The target is a response regulator transcription factor from Burkholderiales.

Target sequence, possibly a single domain of the protein: MNVLIVDDNQAAADLLRELLALQDHAAHCSYTAQQAIDAAAETAFDAALVDLVLPDLPGAELARRMRDQAGNKPLLLIAISGYGADEPGGTTAPGLFDHHLQKPIDFEDLDRILAPPAAR

Starting nanobody, numbered sequentially rather than by an antibody scheme: QWQLVESGGGLVQAGGSLRLSCTASGFTDRILIMGWYRQTAGNEREWVAHISRGGRADYADSVKGRFTISRDNAKNTVYLQMNSLKPEDTAVYYCAAIVRGPPLRRHWGQGTPVTVSS

Computed backbone of the complex, before any changes:
């Protein structure tokens, strides 16, 4: 998959990019919502991991803009919530994100989410 | 056969330091991430820190600035340097490794107890 990682924690984002590359995904890091908007305008991503707390724009708002920009093209949106975050349904519109993960990300769950269904 | 073996736990006074080690043996070229978790009685395991093969580390907020994770790839060993220890850091510390699949799997060590006395 071509995967966008949006997280202002650069060490965490870079670690996740390294993991995804070892699992044969193409991963790109954005450390702000604006960087993610710019990257999505230049590259069609299959999936995005979006931290709900970003320095310049809420992650839910970024996700909504990414949905709008994708139109009817498939985009797998995964919300990442910080330690002690509220329920996803309490902070984001229903149906905006396809999956929700809490930090620290369970890499086994992420690997399963990103696995192509047809390869099964 | 492959294993994770922790060492370095023990009793230390508050304000003190300990260094935990975890050595992997077996199919070590498939290890993607190594890390540390801790568990107190009656609670779930709490993530502490992890480090990638490339040396990129991340930490729980409760330990940032006090704990440092590092790795020696030649020895297949990960270390947790724990400084400025508090009684709240008392737990059994578990090494964990994320191993490339199929499927991708987490493996645990047996744990090493750490007690921080006031």
């Amino acid at each position: 998959m071509n995967v966008l990682i949006v997280d202002d924690n650069q060490a965490a984002a870079d670690l996740l990019r390294e993991l995804l590359a070892l699992q044969d995904h193409a991963a790109h890091c954005s450390y702000t919502a604006q960087q993610a908007i710019d990257a999505a305008a230049e590259t069609a991503f299959d999936a995005a991991l979006v931290d709900l707390v970003l320095p310049d724009l809420p992650g839910a708002e970024l996700a909504r803009r990414m949905r709008d920009q994708a139109g009817n093209k498939p985009l797998l949106l995964i919300a990442i919530s910080g330690y002690g975050a509220d329920e996803p349904g309490g902070t984001t519109a229903p149906g905006l994100f396809d999956h929700h993960l809490q930090k620290p990300i369970d890499f086994e769950d992420l690997d399963r989410i990103l696995a192509p269904p047809a390869a099964r | 056969q492959w294993q994770l073996v922790e060492s370095g736990g023990g009793l230390v006074q508050a304000g003190g330091s300990l260094r935990l080690s975890c050595t992997a043996s077996g199919f070590t070229d498939r290890i993607l991430i190594m890390g540390w978790y801790r568990q107190t009685a009656g609670n779930e395991r709490e993530w502490v820190a992890h480090i990638s093969r490339g040396g990129r580390a991340d930490y729980a907020d409760s330990v940032k600035g006090r704990f440092t994770i590092s790795r020696d790839n030649a020895k297949n060993t990960v270390y947790l340097q724990m400084n400025s220890l508090k009684p709240e850091d008392t737990a059994v510390y578990y090494c964990a490794a994320i191993v490339r699949g199929p499927p991708l799997r987490r493996h645990w060590g047996q744990g090493t107890p750490v007690t921080v006395s006031s």

All structures and binding outcomes described here are computed, not measured.

The first design carries R100S, in the binder's CDR3 loop. R100 forms a salt bridge with the target's D24 and a hydrogen bond to the backbone of its L22. Predicted target engagement is greatly reduced relative to the starting design, which remains the best so far. The variant has no reliable bound structure, so the reason must be inferred: serine is uncharged, and probably too short to reach either of arginine's partners.

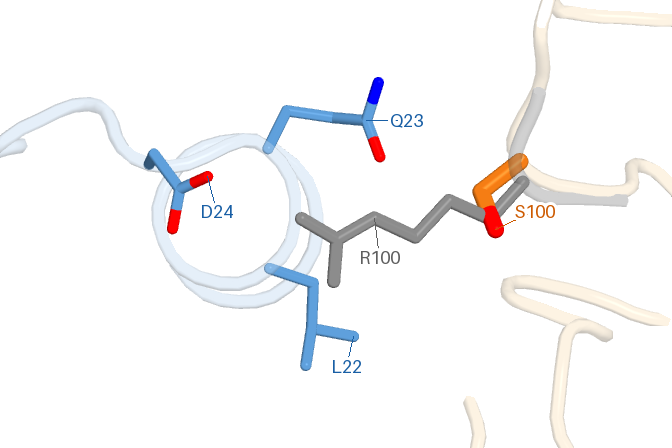
R100S overlaid on the earlier design's pose near target L22, Q23 and D24, with the old side chain gray, the new one orange and target residues blue. These views use one predicted model apiece and draw its polar contacts as dashes; the discussion ignores those that don't recur across predictions.

G54R changes a glycine in CDR2 whose backbone donates a hydrogen bond to the target's E18. Next to the best design so far, this variant is predicted to bind far worse, and it is set aside. Its placement on the target is uncertain. An arginine near a glutamate looks attractive on paper, but glycine fits tight spaces and adopts backbone angles that other residues resist, and either property could matter here.

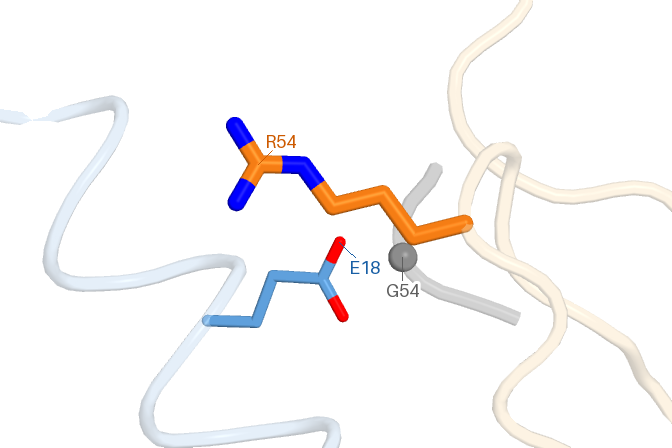
The binder's G54R substitution, shown with target E18.

R56K exchanges one positive residue for another in CDR2. R56 rests against the target's D14 and L15 and forms a salt bridge with E18, while lying close to the like charge of target R17. Applied to this binder, R56K is predicted to be roughly neutral for binding, so arginine stays. Lysine keeps the packing on D14 and L15, but has neither the salt bridge nor the close approach to R17. Losing an attraction and a repulsion together may leave little net change.

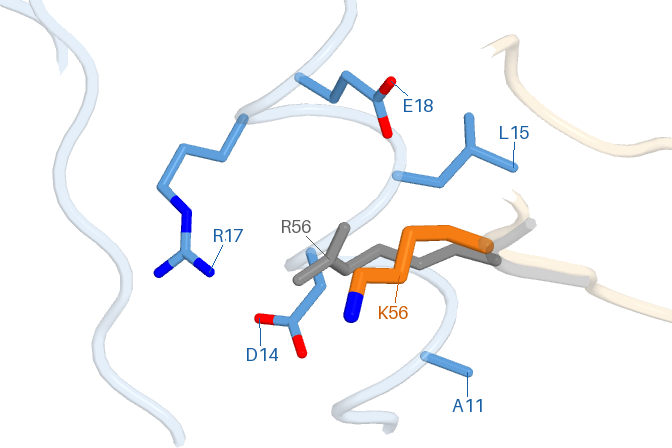
R56K on the binder, with target A11, D14, L15, R17 and E18.

G54N puts a modest, polar side chain on the binder glycine that bonds through its backbone to target E18. Think of G54N as a downgrade to predicted binding; it is not kept. No dependable pose emerges to show new contacts. The penalty is smaller than with arginine, which would fit a cramped turn where added bulk is costly.

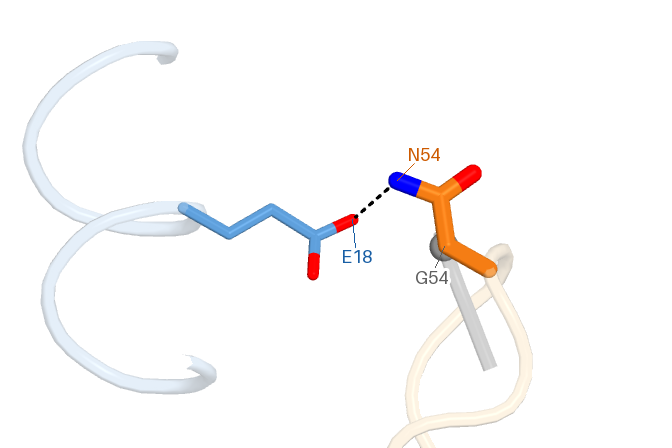
The binder's G54N substitution beside target E18.

S52Y replaces a CDR2 serine that touches the target's L15 and hydrogen-bonds to its E18. Judged against the best design so far, S52Y confers greatly diminished binding in the prediction, and serine is retained. The variant cannot be placed with confidence. Tyrosine also has a hydroxyl, but carries it at the far end of a large ring, so it probably overshoots E18 and crowds the target helix.

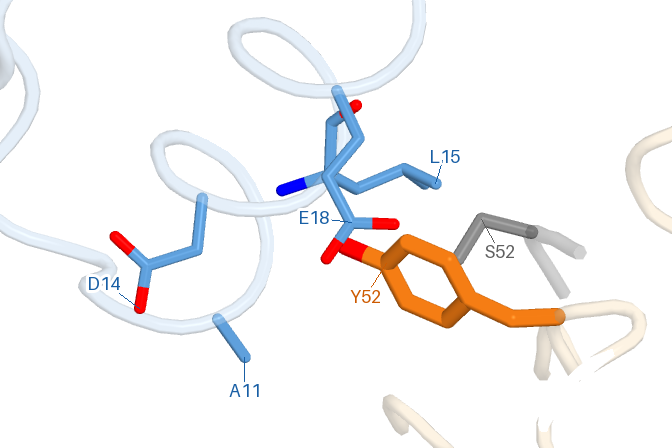
S52Y on the binder, with target A11, D14, L15 and E18.

S52P puts proline in place of the same serine, next to target L15 and E18. For the binder carrying S52P, the modelled association is strongly disfavored relative to the best design so far, which stands. Again there is no trustworthy pose. Proline is compact, but lacks a hydroxyl and constrains the backbone. Together with tyrosine, it suggests that this site needs a small residue with a well-placed hydrogen bond donor.

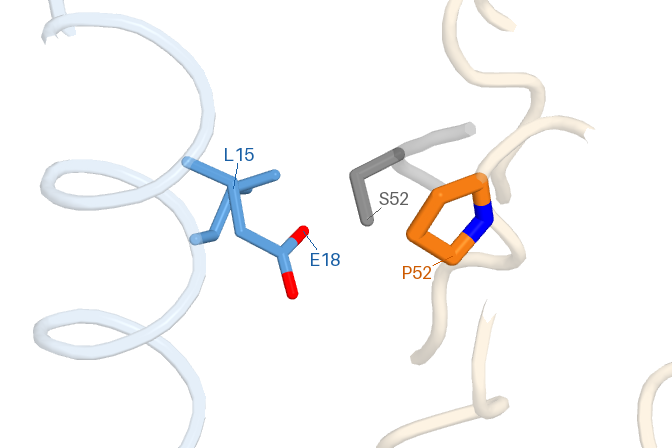
The binder's S52P substitution near target L15 and E18.

L104K alters a CDR3 leucine that lies against the target's Q23, F107, E108 and D111. The computed effect is a large drop in target engagement, so leucine stays. The new contacts are unresolved. Although acidic neighbors might seem to invite lysine, the site probably depends on a branched, nonpolar shape fitting against F107, and partly burying a charge costs favorable interactions with water.

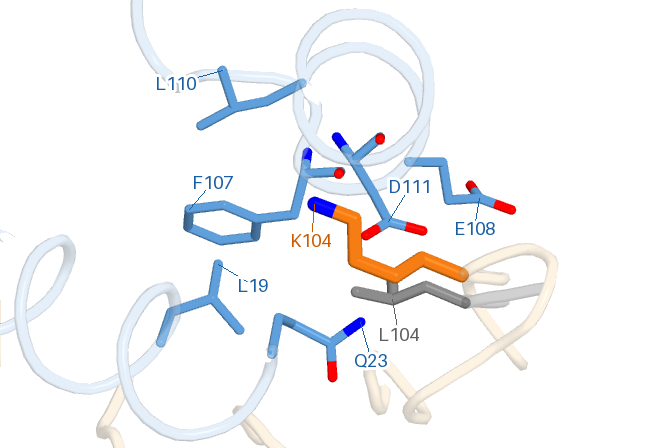
L104K overlaid on the earlier design's pose, with target L19, Q23, F107, E108, L110 and D111.

R100D reverses the charge of the binder arginine that pairs with target D24 and bonds to the backbone of target L22. Next to the best design so far, the R100D variant is expected to bind far worse, and it is dropped. It yields no convincing complex. Aspartate cannot donate arginine's hydrogen bond, and its negative charge would likely repel D24.

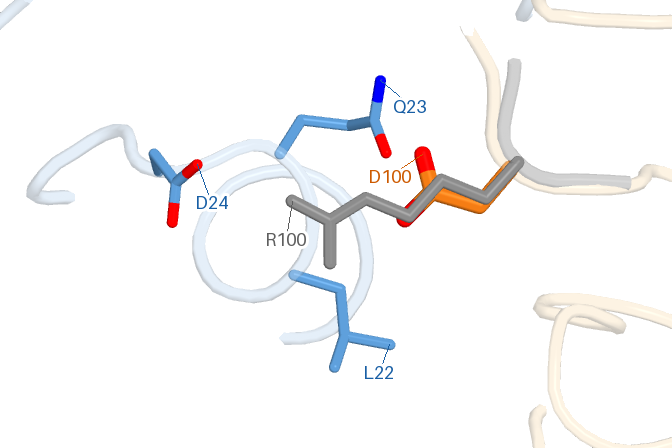
R100D superimposed on the earlier design's pose beside target L22, Q23 and D24.

R100T places a small, branched, polar residue at the same link to target D24 and L22. This substitution is predicted to be highly detrimental to binding, leaving the starting design in front. No reliable pose is available. Serine, aspartate and threonine all lack arginine's reach and positive charge, so one or both properties probably matter, though these designs do not separate them.

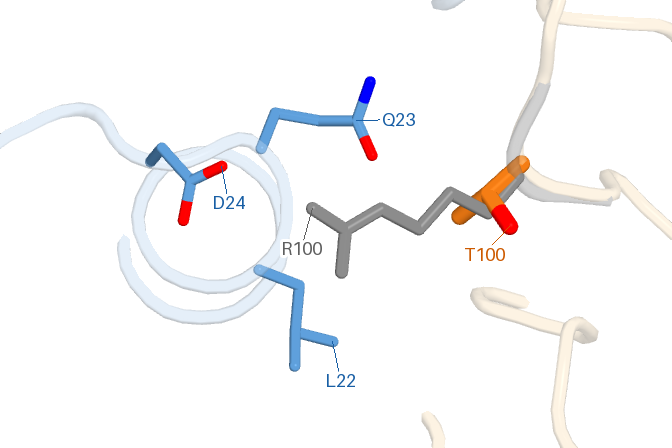
R100T laid over the earlier design's pose, with target L22, Q23 and D24.

R56I puts a nonpolar residue in place of the binder arginine that contacts target D14 and L15, pairs with E18 and sits near R17. Think of R56I as a large upgrade to predicted binding. It becomes the best design so far and is carried forward.

Isoleucine packs against the target's A11 as well as D14 and L15. Elsewhere, backbone hydrogen bonds appear between binder R53 and target E18, and between binder L104 and target D111. Lysine also avoided R17 without improving the prediction, so relief of repulsion is unlikely to be the whole explanation. More plausibly, a hydrophobic side chain suits this patch of helix well enough to outweigh the lost salt bridge.

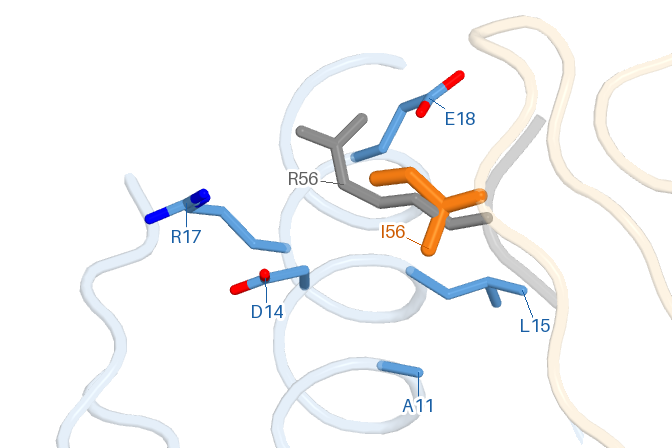
R56I on the binder, with target A11, D14, L15, R17 and E18.

S52Y is now made with I56 in place, again replacing the binder serine that touches target L15 and bonds to E18. Judged against the R56I design, it confers much weaker predicted binding and is discarded. The bound arrangement is once more uncertain. The change at position 56 apparently does nothing to make room for a ring at position 52.

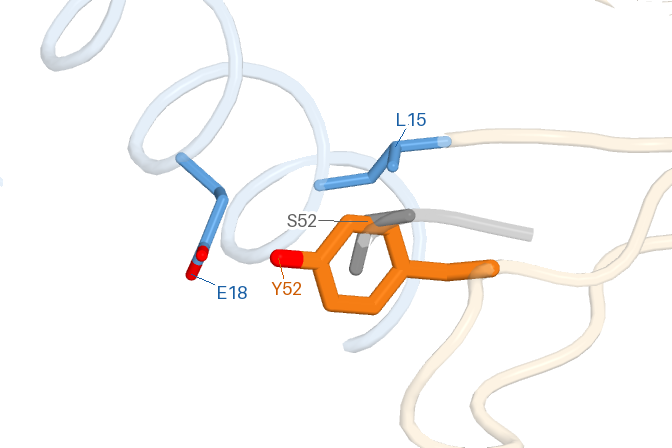
S52Y in the binder carrying I56, shown with target L15 and E18.

H50F changes a CDR2 histidine that, in the best design so far, leans on the target's F107. With H50F, the computed association is about on par with that design, and histidine is kept. Phenylalanine also packs against F107, while the salt bridge between binder R106 and target D106 disappears. Either ring seems able to supply the packing, and the salt bridge may contribute little.

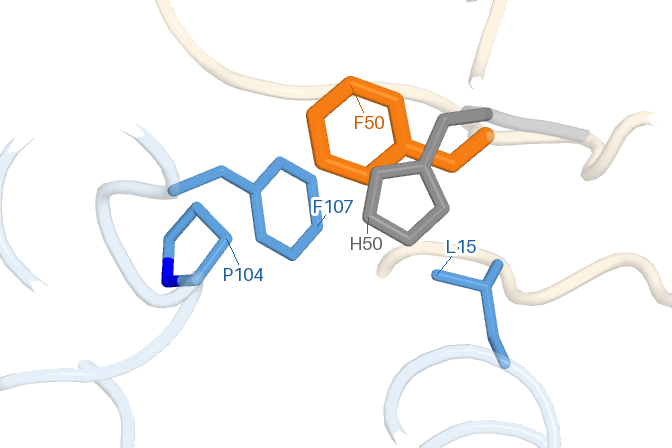
The binder's H50F substitution among target L15, P104 and F107.

I56E introduces a negative charge where the binder's isoleucine covers target A11, D14 and L15. Modelled target engagement falls sharply relative to the best design so far, so isoleucine remains. The variant has no well-defined pose. Glutamate would give up nonpolar packing and bring its charge close to the target's acidic D14 and E18, both plausible reasons for the loss.

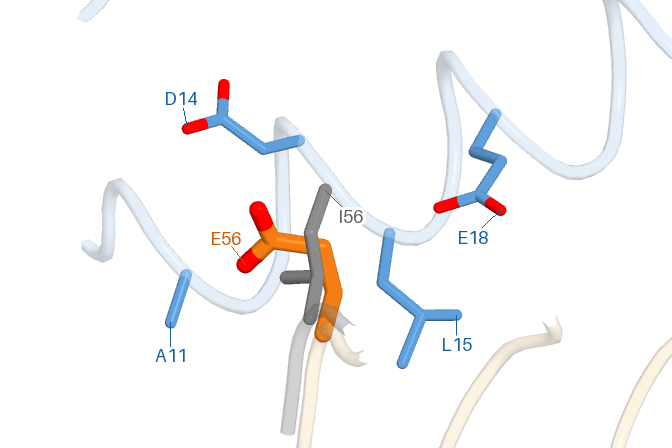
I56E on the binder, with target A11, D14, L15 and E18.

I56F offers an aromatic ring to the same patch, where isoleucine meets target A11, D14 and L15. Next to the best design so far, the I56F variant is predicted to bind about equally well, and does not displace it. Phenylalanine contacts D14 and L15 but not A11. Binder D58 loses its contact with target A12, and binder R106 its salt bridge with target D106. Across the residues tried at position 56, hydrophobic character appears to matter more than exact shape.

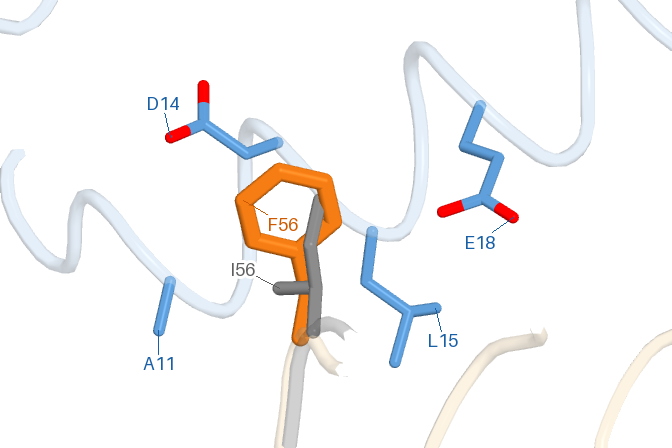
The binder's I56F substitution near target A11, D14, L15 and E18.

L32G removes a CDR1 side chain that sits against the target's L19, L22 and Q23. Applied to this binder, L32G is predicted to be beneficial for binding, and L32G/R56I becomes the best design so far.

Glycine only grazes L22, but CDR3 gains contacts nearby: binder R100 now packs against target L22, and binder G101 makes a backbone hydrogen bond to target Q23. In exchange, binder S52 loses its packing on target L15, and binder R53 its backbone bond to target E18. The leucine may have been holding CDR3 away from the end of the helix. A residue can touch the target and still obstruct a better arrangement of its neighbors.

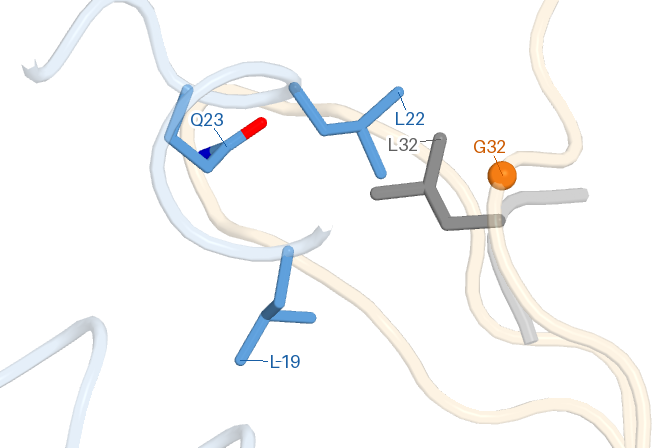
L32G on the binder, with target L19, L22 and Q23.

G32Y installs a large aromatic residue where the binder's glycine makes only glancing contact with target L22. Think of G32Y as a steep downgrade to expected binding; glycine stays. No credible pose shows where the ring would go. The order of glycine, then leucine, then tyrosine supports the idea that bulk here competes for space with CDR3.

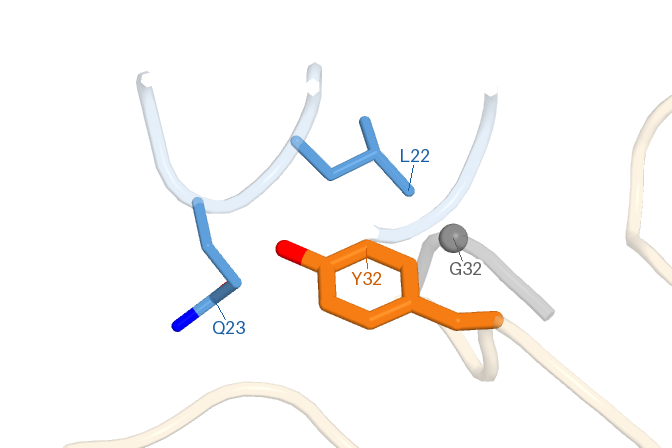
The binder's G32Y substitution beside target L22 and Q23.

I33Y changes the neighboring CDR1 residue, an isoleucine nestled among the target's L15, L19 and F107. Judged against the best design so far, I33Y confers greatly diminished binding in the computation and is not adopted. Its contacts cannot be assigned reliably. Tyrosine is probably too large for this hydrophobic cluster, and may bury its hydroxyl without a partner.

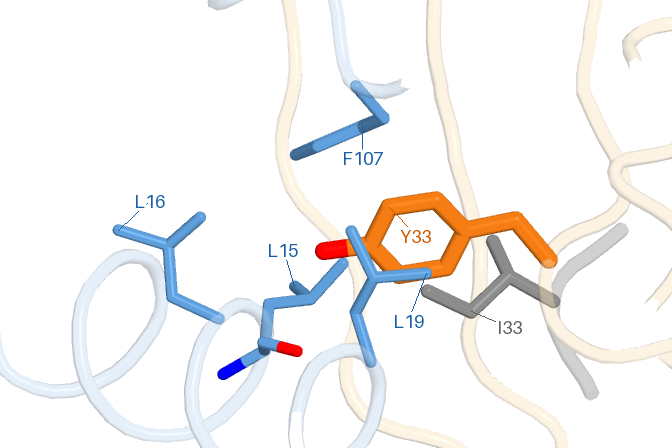
I33Y on the binder, with target L15, L16, L19 and F107.

The best design overall is L32G/R56I. Its interface is modelled with confidence, and its predicted binding is far better than that of the starting design.

Final sequence: QWQLVESGGGLVQAGGSLRLSCTASGFTDRIGIMGWYRQTAGNEREWVAHISRGGIADYADSVKGRFTISRDNAKNTVYLQMNSLKPEDTAVYYCAAIVRGPPLRRHWGQGTPVTVSS

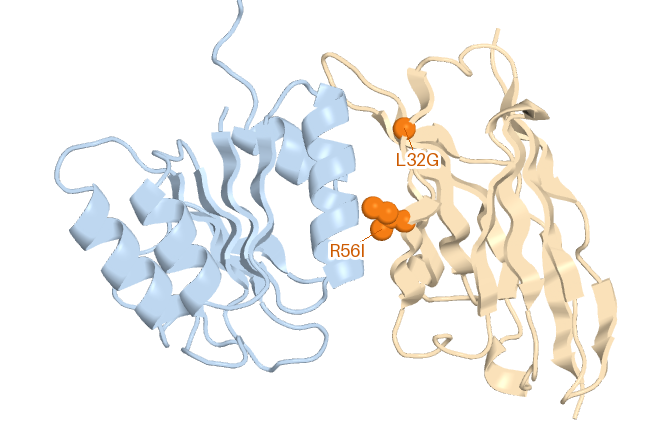
The whole final complex, with the target pale blue, the binder pale orange and the L32G/R56I substitutions as orange spheres.

The predictions favor a binder that covers the target's hydrophobic surface around L15, L19 and F107 with well-fitted, largely nonpolar side chains. Binder I33 and L104 are central, with H50 and I98 also against target F107 and framework W47 against target P104. Binder position 50 accepts histidine or phenylalanine. Position 56 does best with a hydrophobic residue, isoleucine or phenylalanine, despite the charged target residues around it.

Around that core, the favored polar contacts are specific. Binder S52 and G54 hold target E18, and appear to need a small hydroxyl side chain and no side chain, respectively. Binder R100 supplies a long, positive side chain for target D24. Backbone hydrogen bonds link binder G101, L104 and R106 to target Q23, D111 and E108, respectively, and glycine at binder position 32 seems to leave CDR3 room to settle.

The changes to avoid in the binder, according to these predictions, are added bulk at positions 32, 33, 52 and 54, proline at 52, short or acidic residues at 100, and charge at 56 or 104, even where an opposite charge on the target lies nearby.